# Shaping a minibinder against holo-[acyl-carrier-protein] synthase

The target is holo-[acyl-carrier-protein] synthase from an Armatimonadota bacterium, an enzyme that attaches the phosphopantetheine arm to acyl carrier protein.

Target sequence: MICGIGTDILEIERMRSFLERGQRFVDRLFTRREQELASGKGDAAAFFAGRFAAKEAIAKALGPPLGWHEVEILADYSGRPVAVLHGRAARAGEGARVLVSISHSRSHAVAMAVVERC

The 82-residue binder starts as: QKFYSDEEYEEIAERIAEKFKELGASDEVIEKLADLLMKKFEREFSANLAVLEKALEAVKNSDDEELKKAFVKVLEDFLENQ

The predicted pose of the binder on its target:
């Protein structure tokens, strides 16, 4: 049963500008594990824009406001994005499966999230 | 959250499917989306579909063809990972 849907769109150049402001801004938005995943990608700004959009989409699908580290976007064995929830996000998603997809254009990252509860 | 009747929910779901079709989603993708949206749904969450519809309308009205394709791709990836 679908209980929530969210989407978000972010310009990759806006993320690039944010990343150039310094490491403390990156650390505020992204966990170490997310940053480690980025090192295997060609364009870090595109990668982080996708993760940012995914966090926003999940927050919209779950409902309550969430902290940036409460929603971690990692990868499964095939490289597909997987949401890992902590704190308030974990409580909001309890008993539910959170599914997320990420895509890019040359200029934007797009994410969609679905909350599925049994 | 807003509660929608079954009829109101079906109307929103149909409009979402139409907008994805206008963005270039194939008939196969639209059929899978329709099947997903017709599964049991808590009506109290149907307001999320209205928010999605507004985002789709904004993208549809843009001149950014790559963004339109990115929206279709994210739906395709989601349906594939079911």
């Amino acid at each position: 049963m679908i209980c929530g849907i969210g989407t978000d769109i972010l310009e990759i150049e806006r993320m690039r500008s944010f990343l150039e402001r310094g490491q403390r801004f990156v650390d505020r938005l992204f966990t170490r594990r997310e940053q480690e995943l980025a090192s295997g990608k060609g364009d870090a700004a595109a990668f982080f824009a996708g993760r940012f959009a995914a966090k926003e989409a999940i927050a919209k699908a779950l409902g309550p406001p969430l902290g940036w580290h409460e929603v971690e976007i990692l990868a499964d064995y095939s490289g597909r994005p997987v949401a890992v929830l902590h704190g308030r996000a974990a409580r909001a998603g309890e008993g539910a499966r959170v599914l997320v997809s990420i895509s890019h254009s040359r200029s934007h990252a797009v994410a969609m999230a679905v909350v599925e509860r049994c | 959250q807003k509660f929608y009747s079954d009829e109101e929910y079906e109307e929103i779901a149909e409009r979402i499917a139409e907008k994805f079709k206008e963005l270039g989603a194939s008939d196969e993708v639209i059929e899978k989306l329709a099947d997903l949206l017709m599964k049991k749904f808590e009506r109290e969450f149907s307001a999320n579909l209205a928010v999605l519809e507004k985002a789709l309308e904004a993208v549809k009205n843009s001149d950014d063809e790559e963004l339109k394709k990115a929206f279709v791709k994210v739906l395709e990836d989601f349906l594939e990972n079911q």

The site is mainly a face of β-strands, comprising the target's N-terminal stretch from Met1 to Ile9 and its segment from Arg97 to Glu116, which turns through a loop around Arg106. The binder meets it chiefly with helix 4, helix 3 and the preceding loop.

All structures and binding effects here are computed, not measured in a laboratory. Each variant is compared with the working design, the best so far. Residues belong to the binder unless identified as the target's.

## Leu52Gln and Ala70Asn

Introduced into the starting design, Leu52Gln and Ala70Asn produce a predicted loss in binding. Leu52, in helix 3, grazes the target's Ile5 and Thr7, while Ala70, in helix 4, lies near its Ser103 and Val110. The variant has no reliable placement, perhaps because polar amides suit these partly hydrophobic surroundings poorly, and is set aside.

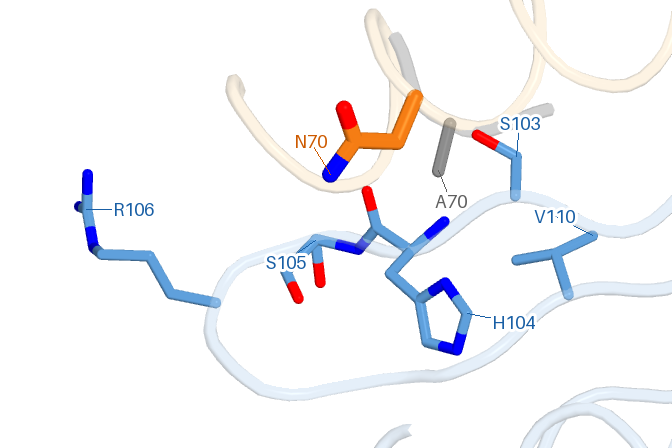
Ala70Asn overlaid on the earlier pose near target Ser103 and Val110, with the old side chain gray, the new one orange and target residues blue. Each close-up shows one of several predicted models, with close polar atoms joined by dashes; a bond that most other predictions lack is treated as absent in the text.

## Asn48Gln and Asn81Gln

Next come Asn48Gln and Asn81Gln: predicted binding improves greatly. In helix 3, Gln48 keeps the hydrogen bond to the target's Ile5 backbone and also reaches its Gly4 and Lys60 backbone. In helix 4, residue 81 trades the target's Arg80 for a hydrogen bond to its Val100 backbone. Glutamine's extra methylene plausibly brings these backbone groups within reach, though neither change is tested alone. Both are kept.

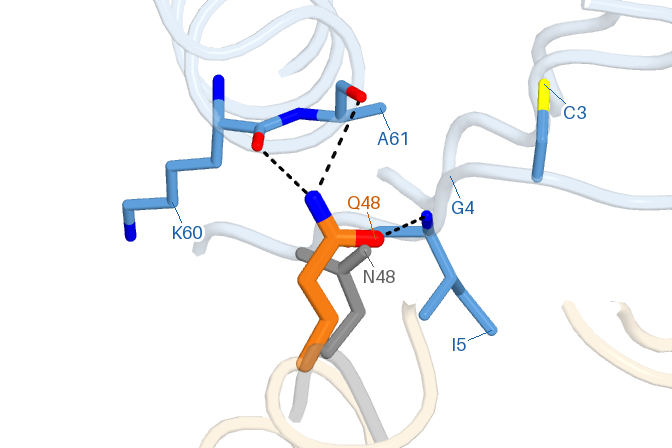
Asn48Gln beside target Gly4, Ile5 and Lys60.

## Asp64Phe and Val74Lys

Let's talk about Asp64Phe and Val74Lys. They badly hurt predicted binding, leaving no trustworthy complex. The loop residue Asp64 only brushes the target's Ser107 and His108, but Val74, in helix 4, sits against its Ser101 to Ser103, Val110 and Met112. Burying a long, charged lysine there is probably costly.

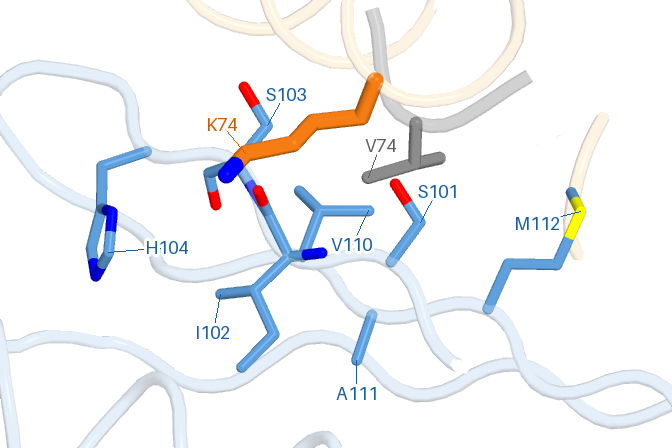
Val74Lys overlaid on the earlier pose near target Ser101, Val110 and Met112.

## Glu66Tyr and Lys73Gln

In the working design, Glu66Tyr and Lys73Gln produce a large predicted loss. Both lie in helix 4: Glu66 forms a salt bridge and a backbone hydrogen bond with the target's Arg106, and Lys73 rests on its Ser103. The new arrangement is uncertain, but neutral tyrosine cannot replace the charge pairing.

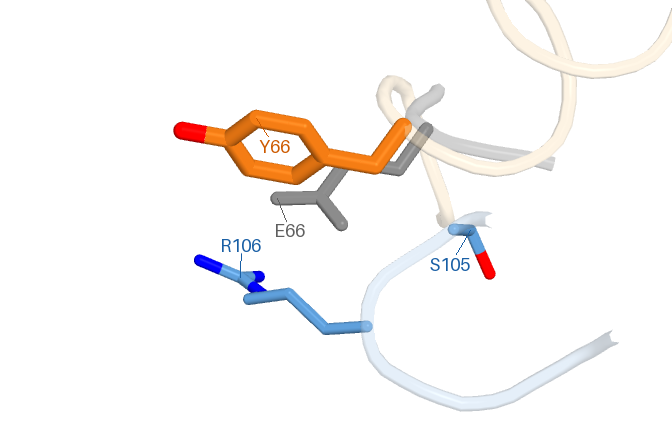
Glu66Tyr beside target Ser105 and Arg106.

## Lys40Gly and Val74Ala

With Lys40Gly and Val74Ala, predicted binding worsens sharply, and the binder finds no dependable position. Lys40, in the loop before helix 3, shares a main-chain hydrogen bond with the target's Ile2. Glycine may loosen that loop, while alanine offers the strands less surface than valine. This pair cannot tell us which matters.

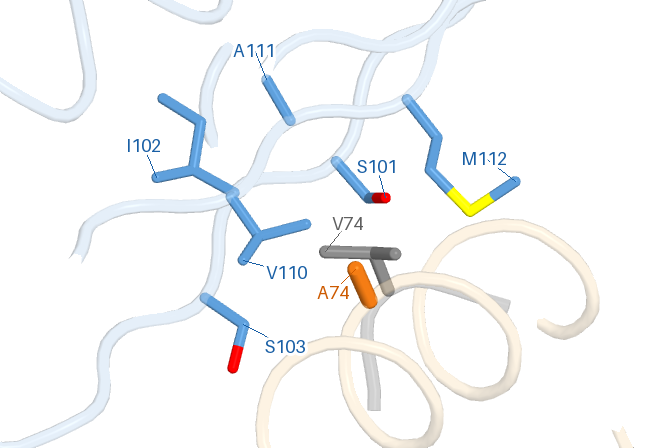
Val74Ala beside target Ser101, Val110 and Met112.

## Gln48Arg and Val74Arg

Consider Gln48Arg and Val74Arg. They are predicted to hurt binding severely, with no credible docking. Arginine replaces both the amide that bonds to the target's Ile5 and Lys60 backbone and the valine over its Val110 and Met112. Bulk and charge likely fit poorly at one or both positions.

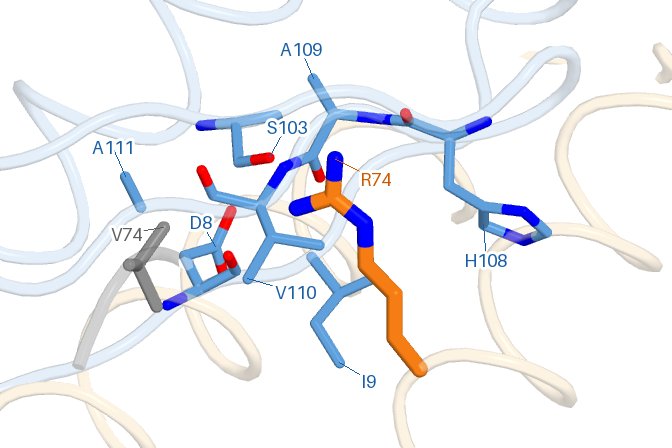
Val74Arg overlaid on the earlier pose near target Ile9, Ser103 and Val110.

## Lys73Met and Phe78Leu

Together, Lys73Met and Phe78Leu produce a large predicted gain. Met73 makes only glancing contact with the target's Ser101 and Ser103. Further along helix 4, Phe78 lay on the target's Leu99 and Val114, whereas Leu78 covers its Leu99 to Ser101, Met112 and Ala113. Ala70, Phe71 and Asp77 also gain contacts, suggesting that the smaller leucine lets the helix settle closer. The credit belongs to the pair, and both carry forward.

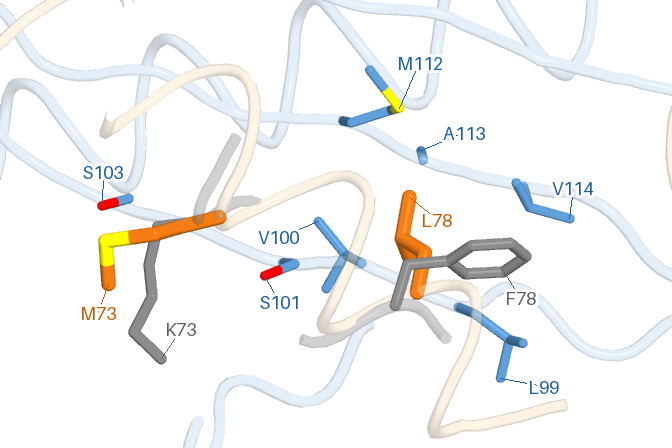
Phe78Leu and Lys73Met beside target Leu99, Ser101, Ser103 and Met112.

## Leu36Phe and Glu66Lys

For Leu36Phe and Glu66Lys, computed binding worsens greatly. Phe36, in helix 2, touches the target's Ile2 just as leucine did. Lys66 still touches the target's Ser105 but loses the salt bridge and hydrogen bond to its Arg106. Bringing like charges together is the likelier cause.

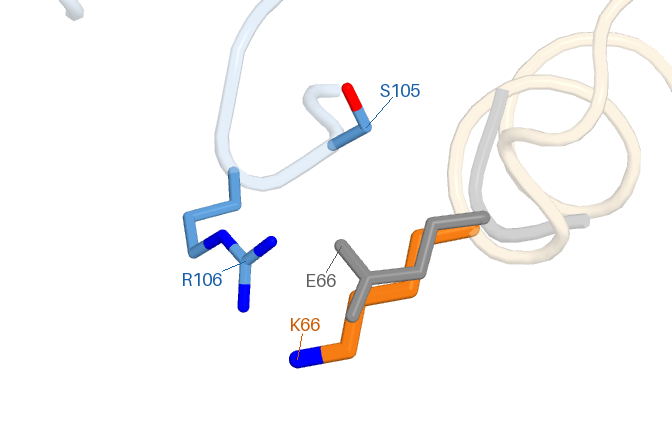
Glu66Lys beside target Ser105 and Arg106.

## Leu67His and Ala70Thr

Now take Leu67His and Ala70Thr. They substantially hurt predicted binding, and the orientation becomes unclear. In helix 4, Leu67 leans on the target's His108 and Ala70 on its Val110. Histidine adds polarity and threonine adds a branch, either of which could disturb a close fit.

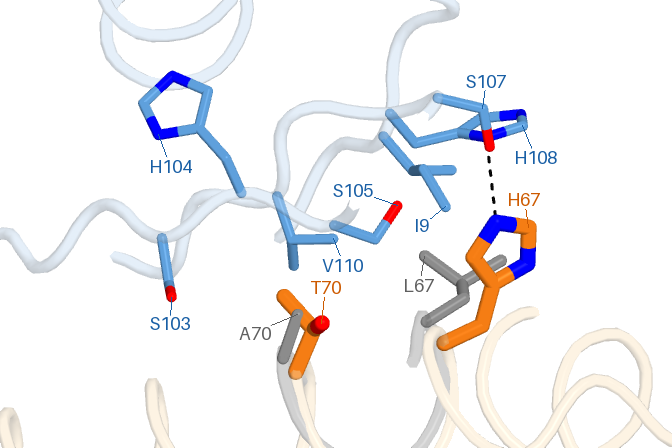
Ala70Thr and Leu67His beside target Ser103, His108 and Val110.

## Glu66Ile and Asp77Gln

Placed in the working design, Glu66Ile and Asp77Gln produce a steep predicted loss, without a convincing bound structure. Glu66 pairs with the target's Arg106, while Asp77, also in helix 4, pairs with its Arg80 and hydrogen-bonds to its Ser101. Neutral replacements can form neither salt bridge, which may explain the drop.

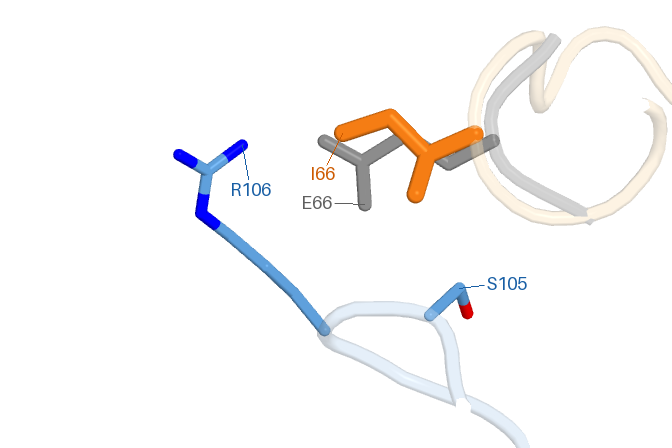
Glu66Ile beside target Ser105 and Arg106.

## Lys40Met and Gln48Met

Here the changes are Lys40Met and Gln48Met: predicted binding falls markedly. Met40 lies against the target's Ile2, Gly4 and Ile5, but the main-chain bond is gone. Met48 touches the target's Gly4 and Ala61 without glutamine's hydrogen bonds to its backbone. Leu36 and Ala70 lose contacts too. The added hydrophobic contact apparently does not compensate.

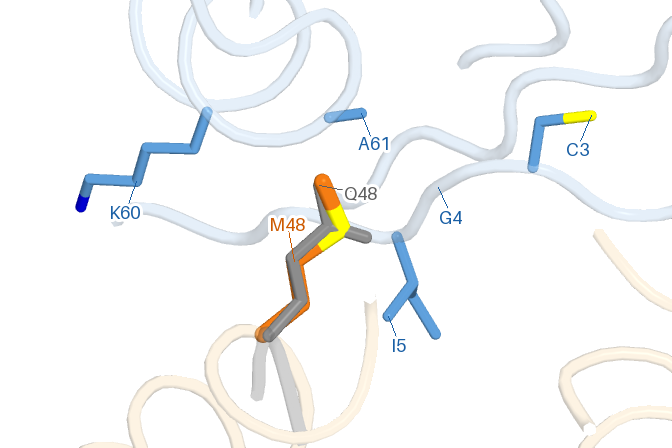
Gln48Met beside target Gly4, Ile5, Lys60 and Ala61.

## Phe41Arg and Val74Ala

Let's turn to Phe41Arg and Val74Ala. They help predicted binding. In the loop, Arg41 keeps contact with the target's Ile2 but gives up its Ile5. Ala74 touches less than valine, retaining the target's Met112 and making a backbone hydrogen bond to its Ser101. Gln48 loses contacts, but Phe20 reaches the target's Met112, Leu36 its Val114, and Lys39 forms a salt bridge with its Glu116.

The binder seems to reseat itself. Val74Ala earlier accompanied a loss, so its effect may depend on context, or Lys40Gly may have caused that drop. Both new changes are kept.

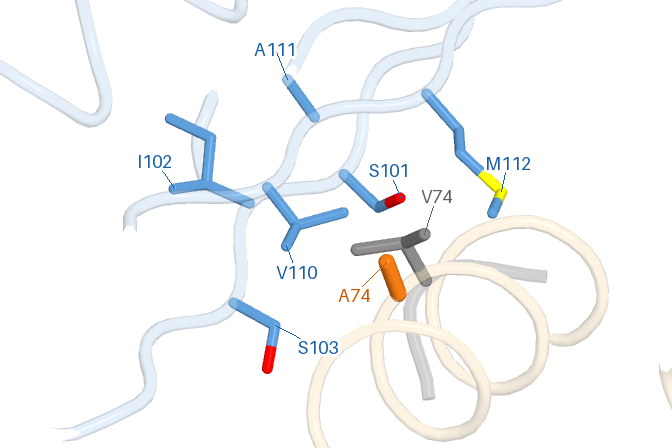
Val74Ala beside target Ser101, Val110 and Met112.

## Glu42Gln and Asp77Glu

Introduced together, Glu42Gln and Asp77Glu produce a large predicted loss. The loop residue Glu42 touches the target's Met1 and Cys3, bonds main chain to main chain with its Ile2, and pairs with its Arg117. Gln42 merely skims that Cys3, and Lys39 and Lys40 lose their bonds, although Gln48 regains some. Residue 77 stays marginal, so the loop looks responsible.

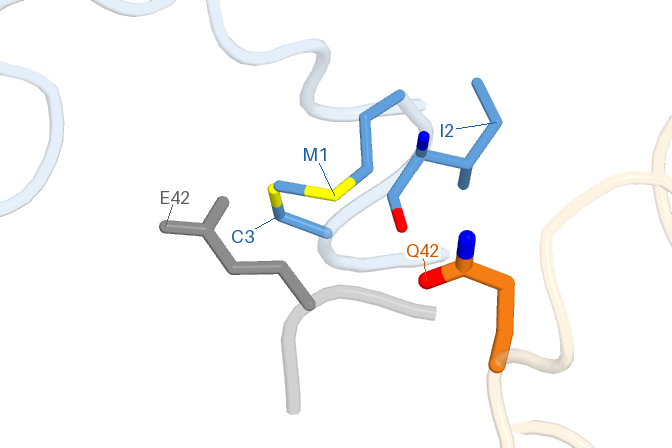
Glu42Gln near target Met1, Ile2 and Cys3, with the old binder overlaid on the new pose.

## Glu42Asp and Phe45Trp

With Glu42Asp and Phe45Trp, predicted binding worsens. Asp42 keeps the charge but has no lasting target contact, and Lys39 and Lys40 again let go. In the same loop, Trp45 retains phenylalanine's contacts with the target's Ile2, Gly4 and Ile5 but loses its Cys3. Charge alone seems insufficient at 42, although the larger ring could also displace the loop.

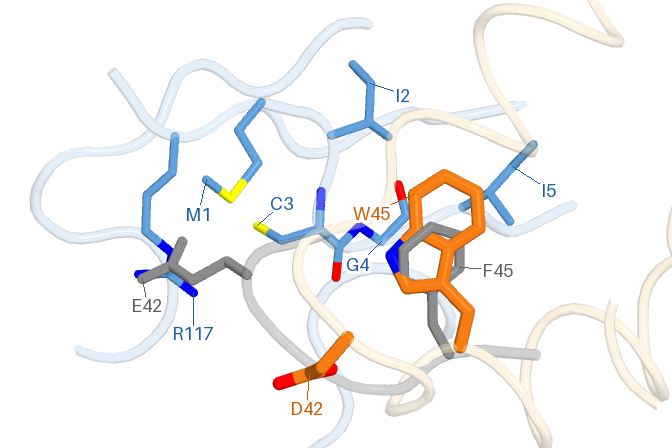
Phe45Trp and Glu42Asp beside target Met1 to Ile5 and Arg117.

## Arg41Ile and Ala74Trp

Consider Arg41Ile and Ala74Trp. They hurt predicted binding heavily, and no placement is reliable. Arg41 touches only the target's Ile2, whereas Ala74 sits close against its Ser101 and Met112. Tryptophan probably needs more room than that gap offers.

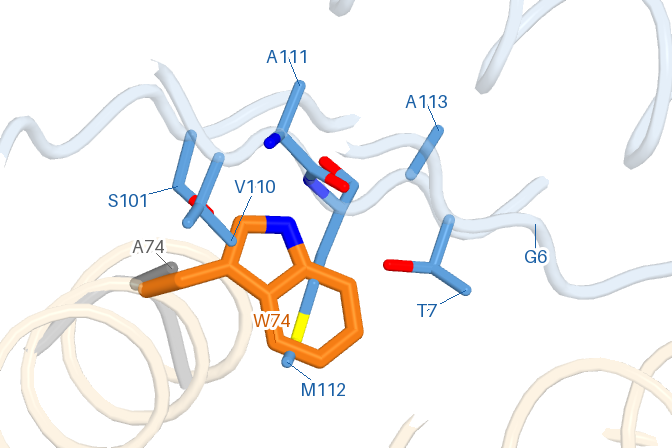
Ala74Trp overlaid on the earlier pose near target Ser101, Val110 and Met112.

## Leu52Phe

On its own, Leu52Phe produces a predicted gain. Leucine touched only the target's Thr7, while the ring spans its Ile5, Gly6, Thr7 and Met112. Arg43 and Gln48 each lose a contact, but Phe71 and Leu78 add to their packing. Glycine has no side chain, so the target's Gly6 plausibly leaves a hollow that a flat ring fills. Phe52 joins the working design.

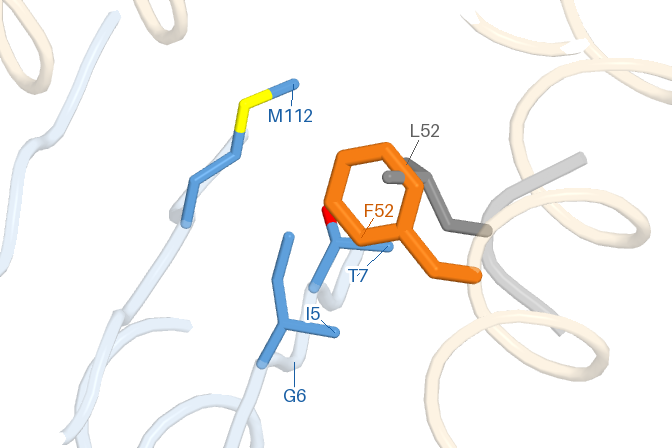
Leu52Phe beside target Ile5, Gly6, Thr7 and Met112.

## Lys40Gly

Next is Lys40Gly alone: predicted binding worsens. Lysine touched the target's Met1 and shared a main-chain bond with its Ile2, which glycine scarcely reaches. Leu36 also leaves the target's Val114, and Lys39 its Glu116. A side chain can evidently matter to a backbone bond, probably by shaping the loop.

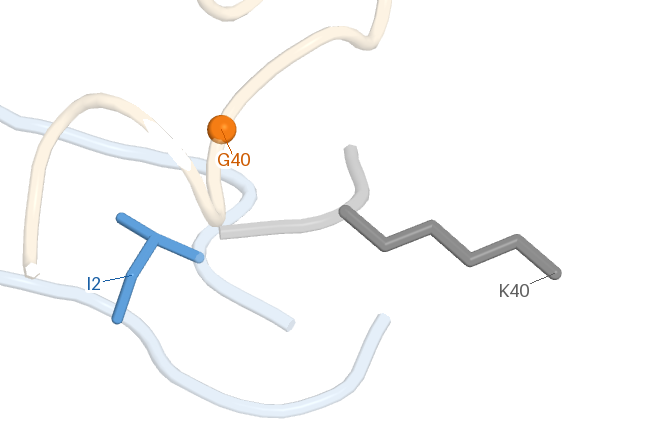
Lys40Gly near target Ile2, with the old binder overlaid on the new pose.

## Phe71Gln and Ala74Phe

Let's talk about Phe71Gln and Ala74Phe. They greatly hurt predicted binding, leaving the complex ill-defined. Phe71, in helix 4, covers the target's Thr7, Ile9, Val110 and Met112. Glutamine likely serves that largely hydrophobic patch poorly, and a ring at 74 may crowd the neighboring strand.

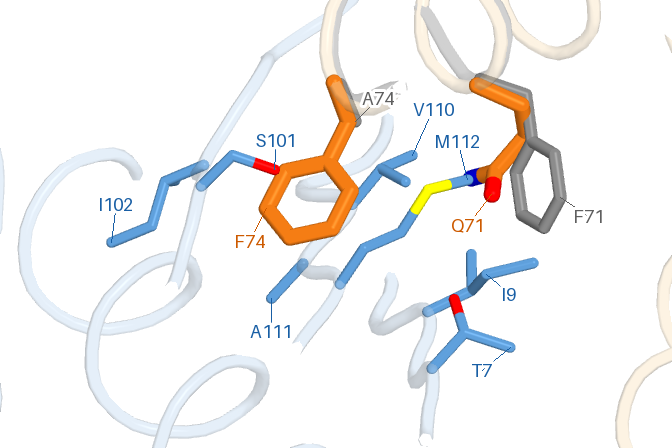
Ala74Phe and Phe71Gln overlaid on the earlier pose near target Ile9, Ser101, Val110 and Met112.

## Glu42Ile

Introduced alone, Glu42Ile produces a large predicted loss. Glutamate's contact with the target's Met1 and main-chain bond to its Ile2 give way to faint contact with its Ile2 and Cys3. As with the other replacements at 42, Lys39 and Lys40 lose their bonds, suggesting that glutamate helps position the whole loop.

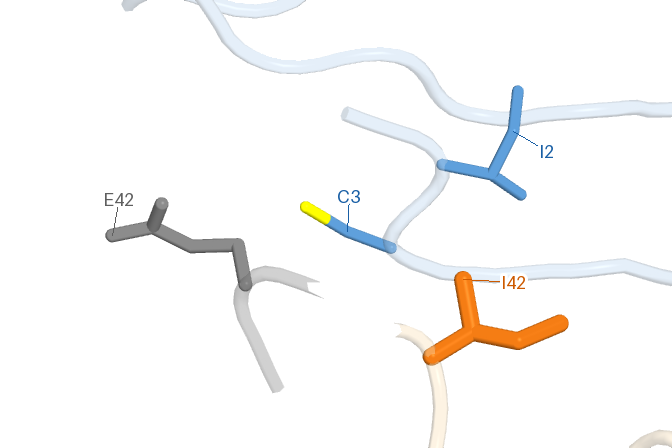
Glu42Ile near target Ile2 and Cys3, with the old binder overlaid on the new pose.

## The resulting design

The overall best is the Leu52Phe variant, which also carries Phe41Arg, Asn48Gln, Lys73Met, Val74Ala, Phe78Leu and Asn81Gln. It is predicted to bind far better than the start, with a confidently modelled interface.

Its sequence is: QKFYSDEEYEEIAERIAEKFKELGASDEVIEKLADLLMKKREREFSAQLAVFEKALEAVKNSDDEELKKAFVMALEDLLEQQ

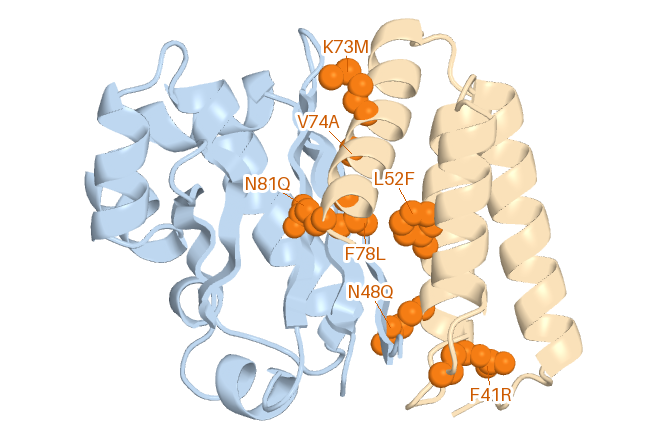
The final complex, with the target pale blue, the binder pale orange and side chains that differ from the start as orange spheres.

## What this target wants

The predictions favor a hydrophobic center fitted to the strands. Phe52 and Phe71 cover the target's Ile5 to Ile9, Val110 and Met112, Leu78 lies over its Leu99 and Val114, and Phe45 covers its Ile2 to Ile5. Small residues at 70 and 74 appear to let helix 4 lie close.

Around that center, they favor specific polar partners: glutamines at 48 and 81 for the target's backbone, Glu66 for its Arg106, Lys39 for its Glu116, and Lys40 and Glu42 to hold the loop against its Ile2.

They disfavor replacing Lys40 or Glu42, removing the negative charge at 66, putting bulky or charged residues at 74, and making 52 or 71 polar. The evidence is firmest for Phe52, Lys40 and Glu42, where single changes isolate the effect; the rest is inferred from paired changes and modelled contacts.